# Editing a nanobody against a FimD/PapC C-terminal domain

The starting design is a 114-residue nanobody that meets its target side-on, using framework as well as CDR loops. The target is a FimD/PapC C-terminal domain-containing protein from Providencia, possibly a single domain of it. All structures and binding outcomes here come from computation rather than experiment.

Target: MVLVHFPVKRGKRSFFTIRLADGKLAPFGALASLVTEKGELTSNDINVGIINDMGQVYLSGLEPSGTIKLKWGAKQSQQCEFQYQLLETDLNQGFYHVPVICQRKEAL

Starting nanobody: QVQLQESGGGLVQAGGSLRLSCAASGSLSRNYGMGWYRQAPGKQREFVAISTKRIIQYAGSVKGRFTISRDNAKNTVYLQMNSLEPEDTAVYYCNVDDGAATYWGQGTQVTVSA

Numbering runs sequentially along each chain and follows no antibody scheme. In CDR2, the binder's Thr52, Ile55 and Gln57 rest on target strands, touching Pro99, Val100 and Ile101 among others, while its Arg54 reaches toward the target's Asp90. Framework residues Tyr37 and Phe47 meet a target loop at Gly23 and Ala21. In CDR3, Asp97 forms a salt bridge with the target's Arg19.

Each variant carries edits to the binder and is compared with the parent, the best design so far.

## Ile50Leu

Ile50Leu scores level with the parent and is not kept. In CDR2, Ile50 only grazes the target's Pro99 and Ile101, whereas leucine rests against Val100 and Ile101. The binder's Arg54 also gains a hydrogen bond to target Tyr96. Either hydrophobic isomer seems to suit this nonpolar patch.

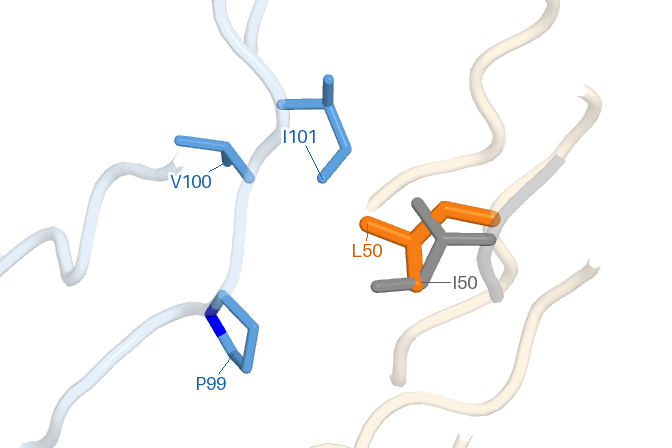
Ile50Leu near target Pro99, Val100 and Ile101, with the old side chain gray, the new one orange and target residues blue. Each close-up shows one of several predicted models, with close polar atoms joined by dashes; the description keeps to bonds found in a majority of the models.

## Arg54Tyr

Arg54Tyr leaves the score about where it was, so arginine stays. Both side chains lie against the target's Asp90 and Val98, with tyrosine touching Leu86 in place of Tyr96. The positive charge appears dispensable here.

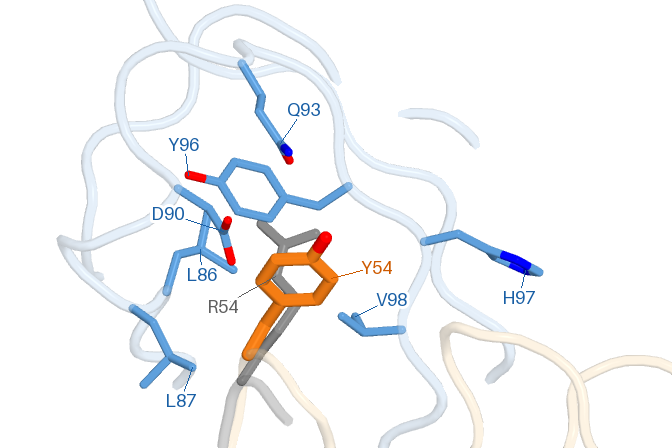
Arg54Tyr among target Leu86, Asp90, Tyr96 and Val98.

## Ala59Asn

With Ala59Asn, the score is essentially unchanged, and the edit is dropped. This CDR2 alanine brushes the target's Gln103, and asparagine merely brushes Ala107 as well. Its amide finds no steady hydrogen-bond partner at this edge of the interface.

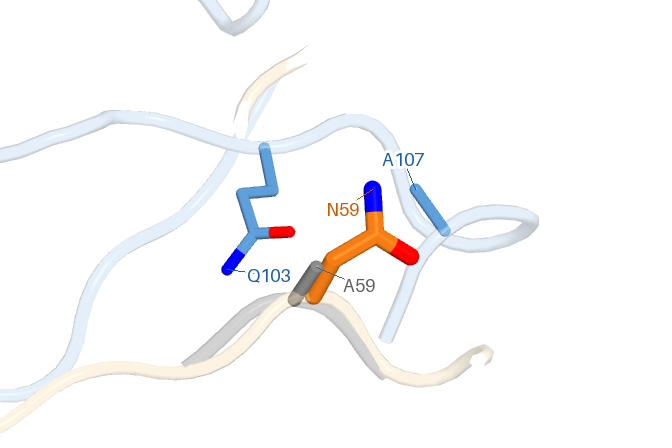
Ala59Asn beside target Gln103 and Ala107.

## Thr52Leu

Thr52Leu scores far below the parent. Threonine sits against the target's Pro99, but with leucine the complex cannot be placed reliably. The longer side chain probably lacks room against the rigid proline ring.

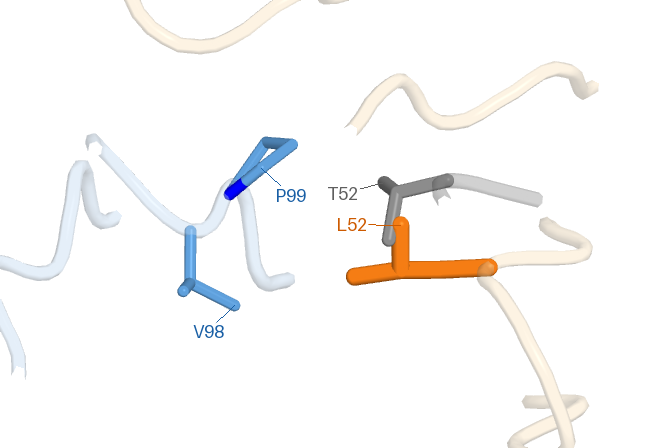
Thr52Leu next to target Val98 and Pro99.

## Gln57Ile

Gln57Ile also falls far below the parent. Glutamine lies along the target's Val100 and Ile101 and hydrogen-bonds to the Ile101 backbone, while the variant has no dependable binding position. Isoleucine matches the hydrophobic neighbors but cannot make that bond, which may explain the loss.

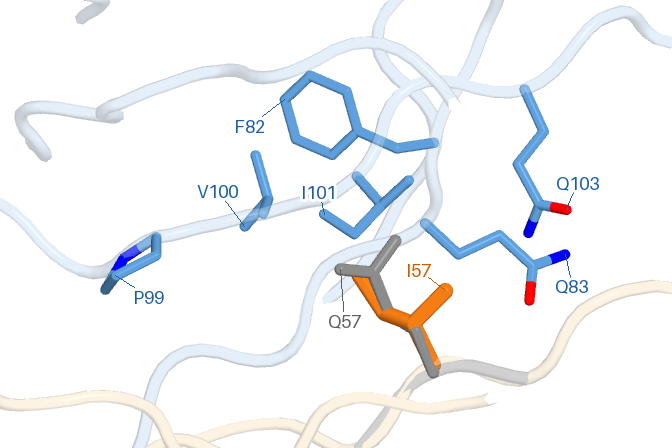
Gln57Ile laid onto the parent's pose, near target Val100 and Ile101.

## Ala100Trp

Ala100Trp scores about even with the parent and is set aside. This CDR3 alanine has no lasting contact with the target, whereas tryptophan reaches its Met54. There is evidently room for a large ring, but the added contact brings no predicted benefit.

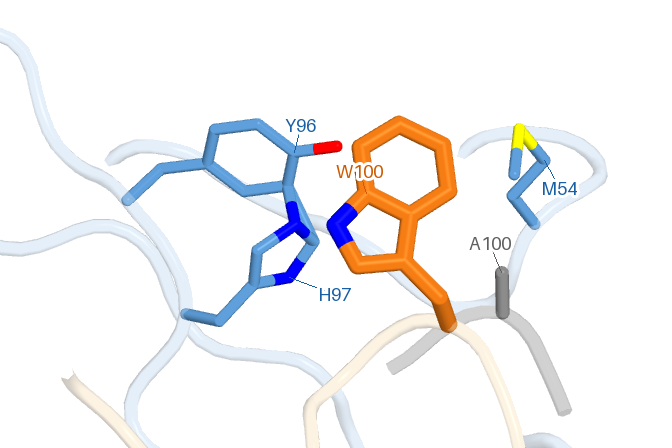
Ala100Trp with target Met54, Tyr96 and His97.

## Gln57Ser + Ala59Tyr

Gln57Ser + Ala59Tyr scores well below the parent, a large drop, and its docking is uncertain. Serine is probably too short to reproduce glutamine's bond to the target's Ile101 backbone. Tyrosine might also crowd the target's Gln103, which alanine only skims, so the blame cannot be assigned to either edit.

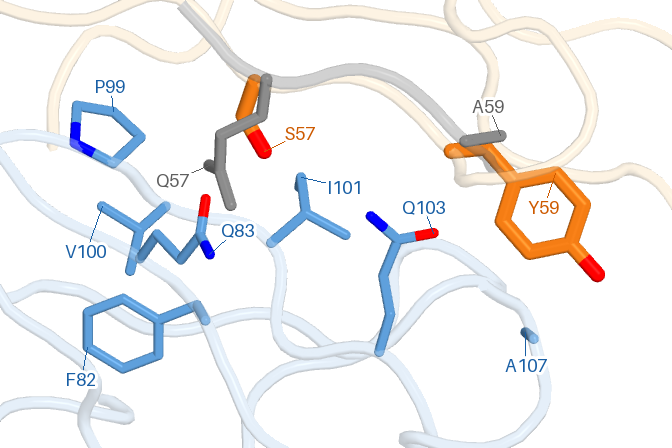
Gln57Ser + Ala59Tyr laid onto the parent's pose, near target Ile101, Gln103 and Ala107.

## Arg54Ser

Arg54Ser ties with the parent and is not adopted. Arginine's contacts with the target's Asp90, Tyr96 and Val98 give way to a hydrogen bond to the Gln85 backbone and contact with Leu87. A small polar residue apparently compensates by finding different partners.

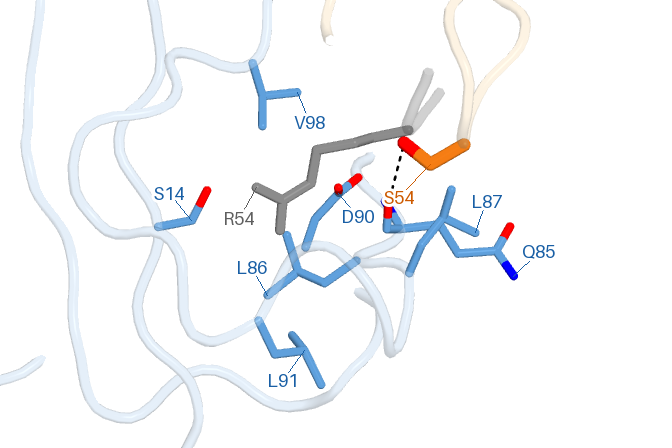
Arg54Ser near target Gln85, Leu87, Asp90 and Val98.

## Arg54Ser + Thr102Glu

Arg54Ser + Thr102Glu scores below the parent. Ser54 now hydrogen-bonds to the target's Asp90. In CDR3, Glu102 forms a salt bridge with target Arg19, which threonine only grazed, and the Gly99 backbone bonds to target Gln56.

These favorable-looking contacts do not explain the decline. Since Arg54Ser alone is neutral, suspicion falls on the glutamate or the combination. Perhaps a second acid competes with the binder's Asp97 for the same arginine.

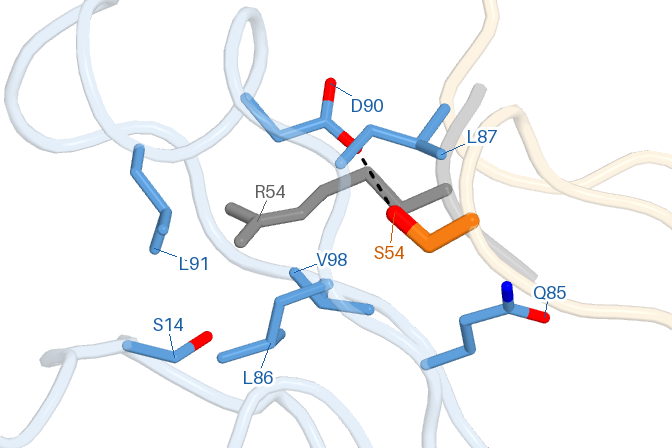
The Arg54Ser edit of this pair, near target Gln85, Leu87 and Asp90.

## Asp97Trp

Asp97Trp lands far below the parent. Aspartate pairs with the target's Arg19 and touches Pro99, but the tryptophan variant finds no convincing pose. Losing the charge and adding a bulky ring could both contribute.

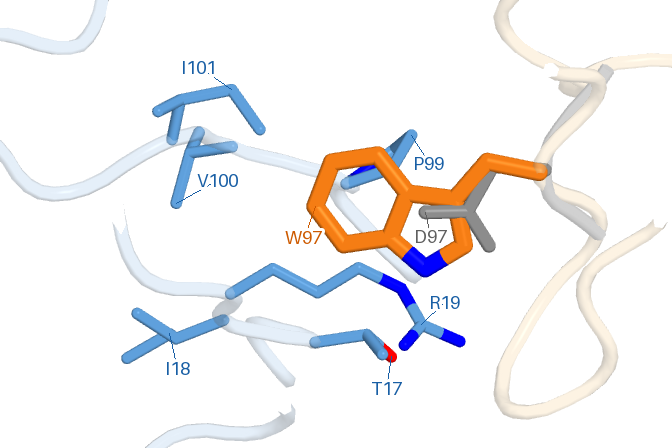
Asp97Trp beside target Arg19 and Pro99.

## Gly33Phe

Gly33Phe scores far below the parent. This CDR1 glycine just skims the target's Pro99, and with phenylalanine no trustworthy complex emerges. The ring may collide with the target or disturb the binder's own loops, so a light contact need not mean spare room.

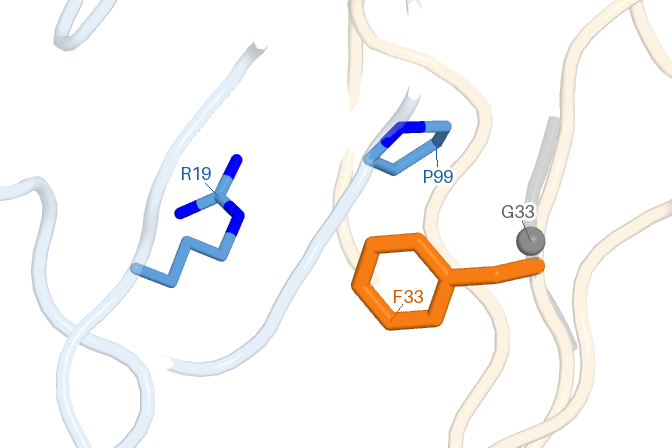
Gly33Phe near target Arg19 and Pro99.

## Ala100Pro

Ala100Pro scores above the parent and is carried forward. Neither residue touches the target steadily, although the binder's Ile50 now settles against target Ile101. Direct contacts therefore explain little. Proline restricts backbone rotation and may hold CDR3 in a useful shape.

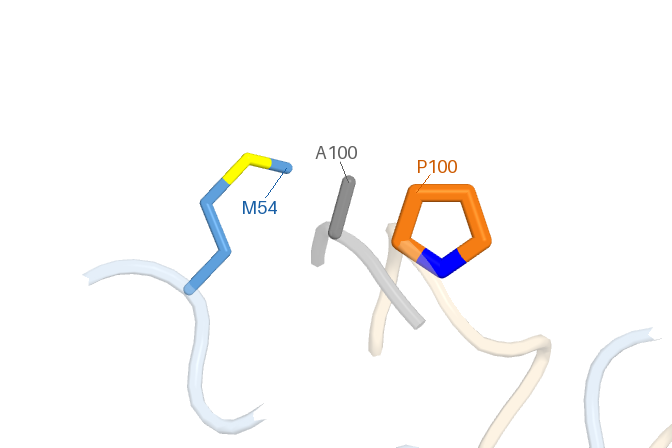
Ala100Pro near target Met54.

## Arg54Tyr + Thr102Ser

Arg54Tyr + Thr102Ser scores above the Pro100 parent, and both edits are kept. In that parent, Arg54 forms a salt bridge with the target's Asp90 and touches Leu87 and Tyr96. Tyrosine hydrogen-bonds to Asp90 instead, with its ring against Leu87 and Val98. Ser102 makes lighter contact with target Arg19 than threonine did, possibly leaving it more room.

Arg54Tyr alone was neutral in the starting design and Thr102Ser has no separate test, so the gain belongs to the pair.

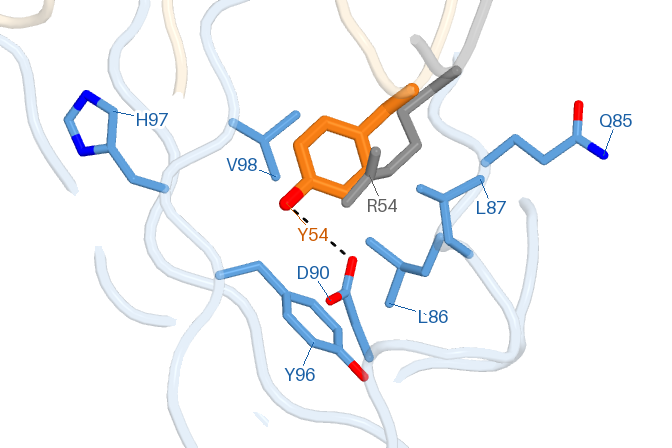
The Arg54Tyr edit of this pair, among target Leu87, Asp90, Tyr96 and Val98.

## Pro100Ala

Reverting with Pro100Ala scores far below the parent, so proline stays. By now Pro100 touches the target's Met54 and accepts a backbone hydrogen bond from Arg19, while alanine does neither. The binder's Gly99 also loses its bond to Arg19, and Tyr54 its bond to Asp90. New contacts from Tyr54 to target Tyr96 and Ile55 to target Val100 do not compensate. This spread of changes fits the idea that proline organizes the loop.

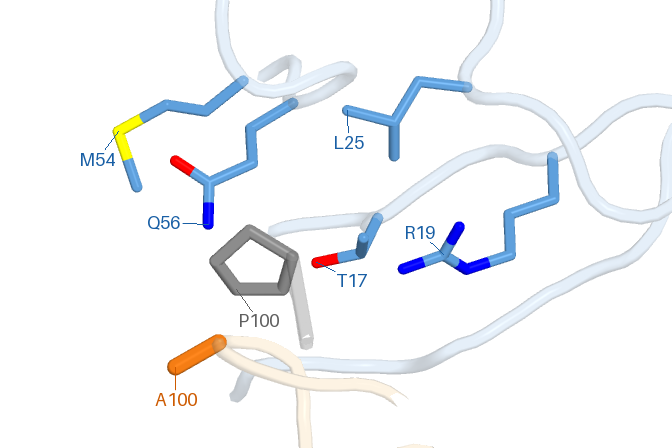
Pro100Ala near target Arg19 and Met54.

## Ile55Gln

Ile55Gln scores above the parent and takes its place. Isoleucine leans on the target's Tyr84, whereas glutamine hydrogen-bonds to the backbone of Gln83. An accessible strand backbone offers polar partners, which plausibly makes an amide more useful here than a hydrocarbon.

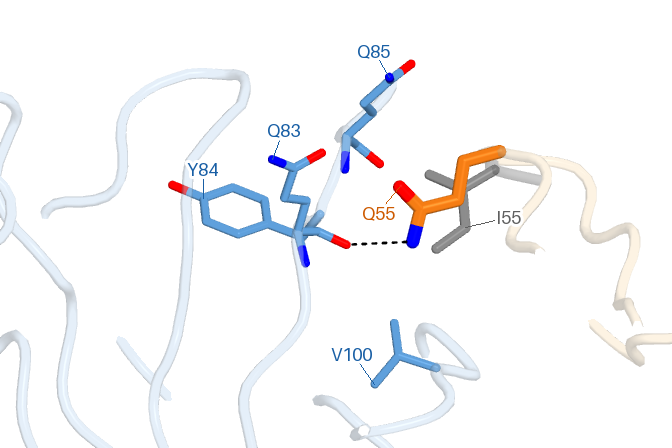
Ile55Gln beside target Gln83 and Tyr84.

## Tyr54Asn + Tyr58Leu

Tyr54Asn + Tyr58Leu scores on a par with the parent, which is retained. Asn54 preserves the bond to target Asp90 and contacts with Leu87 and Val98, gives up Pro99, and adds a bond to the Gln85 backbone. Leu58 keeps the hydrogen bond to target Gln103, which uses the binder's main chain and needs no ring. Elsewhere, the binder's Asn31 meets target Tyr96, while its Lys53 loses a salt bridge to Asp90. The gains and losses seem to cancel.

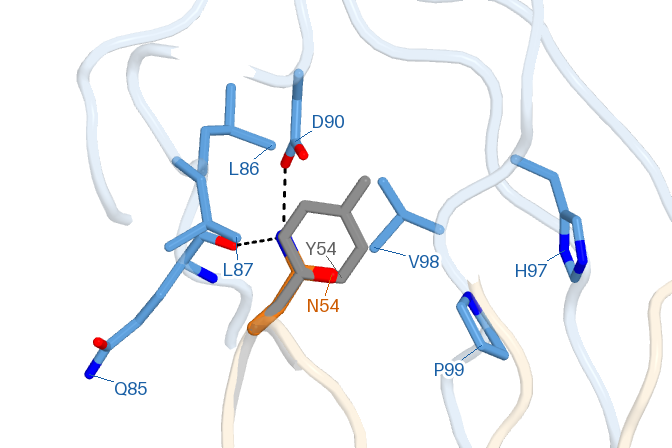
The Tyr54Asn edit of this pair, among target Gln85, Leu87, Asp90 and Val98.

## Pro100Ala with Gln55 present

In the Gln55 parent, Pro100Ala scores below the proline version and is discarded. Position 100 again loses its contacts with the target's Arg19 and Met54, and the binder's Gly99 and Ala101 lose their backbone bonds to Arg19. Tyr54 gains contact with target His97, but this is insufficient. Proline again appears to position its neighbors.

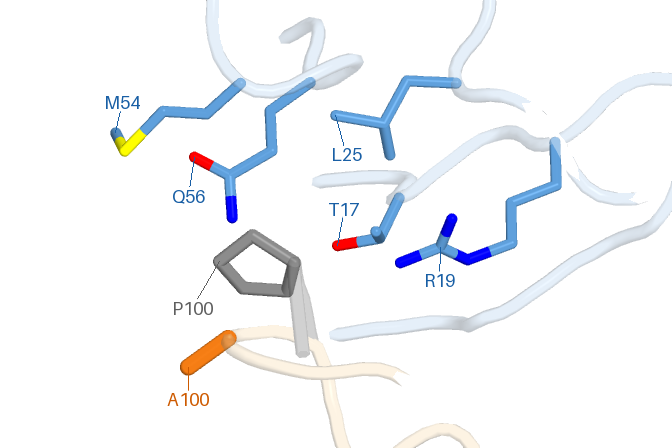
Pro100Ala with target Arg19, Met54 and Gln56.

## What this target wants

The best design combines Arg54Tyr + Ile55Gln + Ala100Pro + Thr102Ser. It scores far above the start, and its interface is predicted with confidence.

Final nanobody: QVQLQESGGGLVQAGGSLRLSCAASGSLSRNYGMGWYRQAPGKQREFVAISTKYQIQYAGSVKGRFTISRDNAKNTVYLQMNSLEPEDTAVYYCNVDDGPASYWGQGTQVTVSA

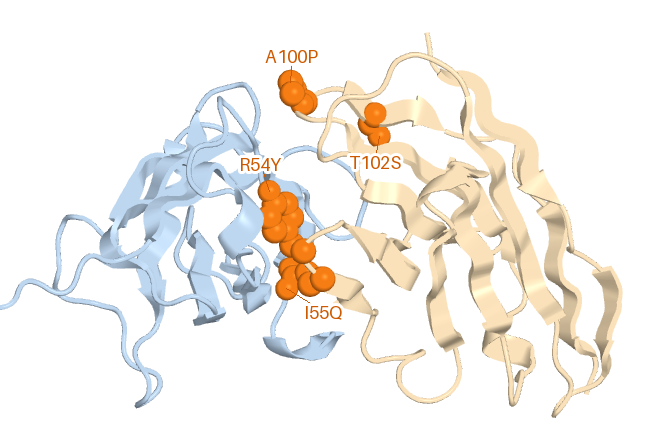
The final complex, with the target pale blue, the binder pale orange and side chains that differ from the start as orange spheres.

The predictions favor a CDR3 that surrounds the target's Arg19. The binder's Asp97 supplies the negative charge, and the backbones of Gly99, Pro100 and Ala101 supply hydrogen bonds. Proline at 100 is the best-supported edit, outscoring alanine in every comparison. The best design has a small serine at 102, while the variant with glutamate there scores lower despite its added salt bridge.

In CDR2, the predictions favor glutamines at 55 and 57, which reach the target backbone at Gln83 and Ile101. Position 54 tolerates varied side chains capable of hydrogen bonding, with tyrosine in the best design joining Lys53 at the target's Asp90. Position 50 accepts isoleucine or leucine against target Ile101. Framework residues Tyr37, Phe47 and Trp104 cover the target loop from Ala21 to Gly23, though no variant tests them.

The modelled results argue against removing the Gln57 amide and against adding bulk around the target's Pro99, where the binder is best left with Gly33, Thr52 and Asp97.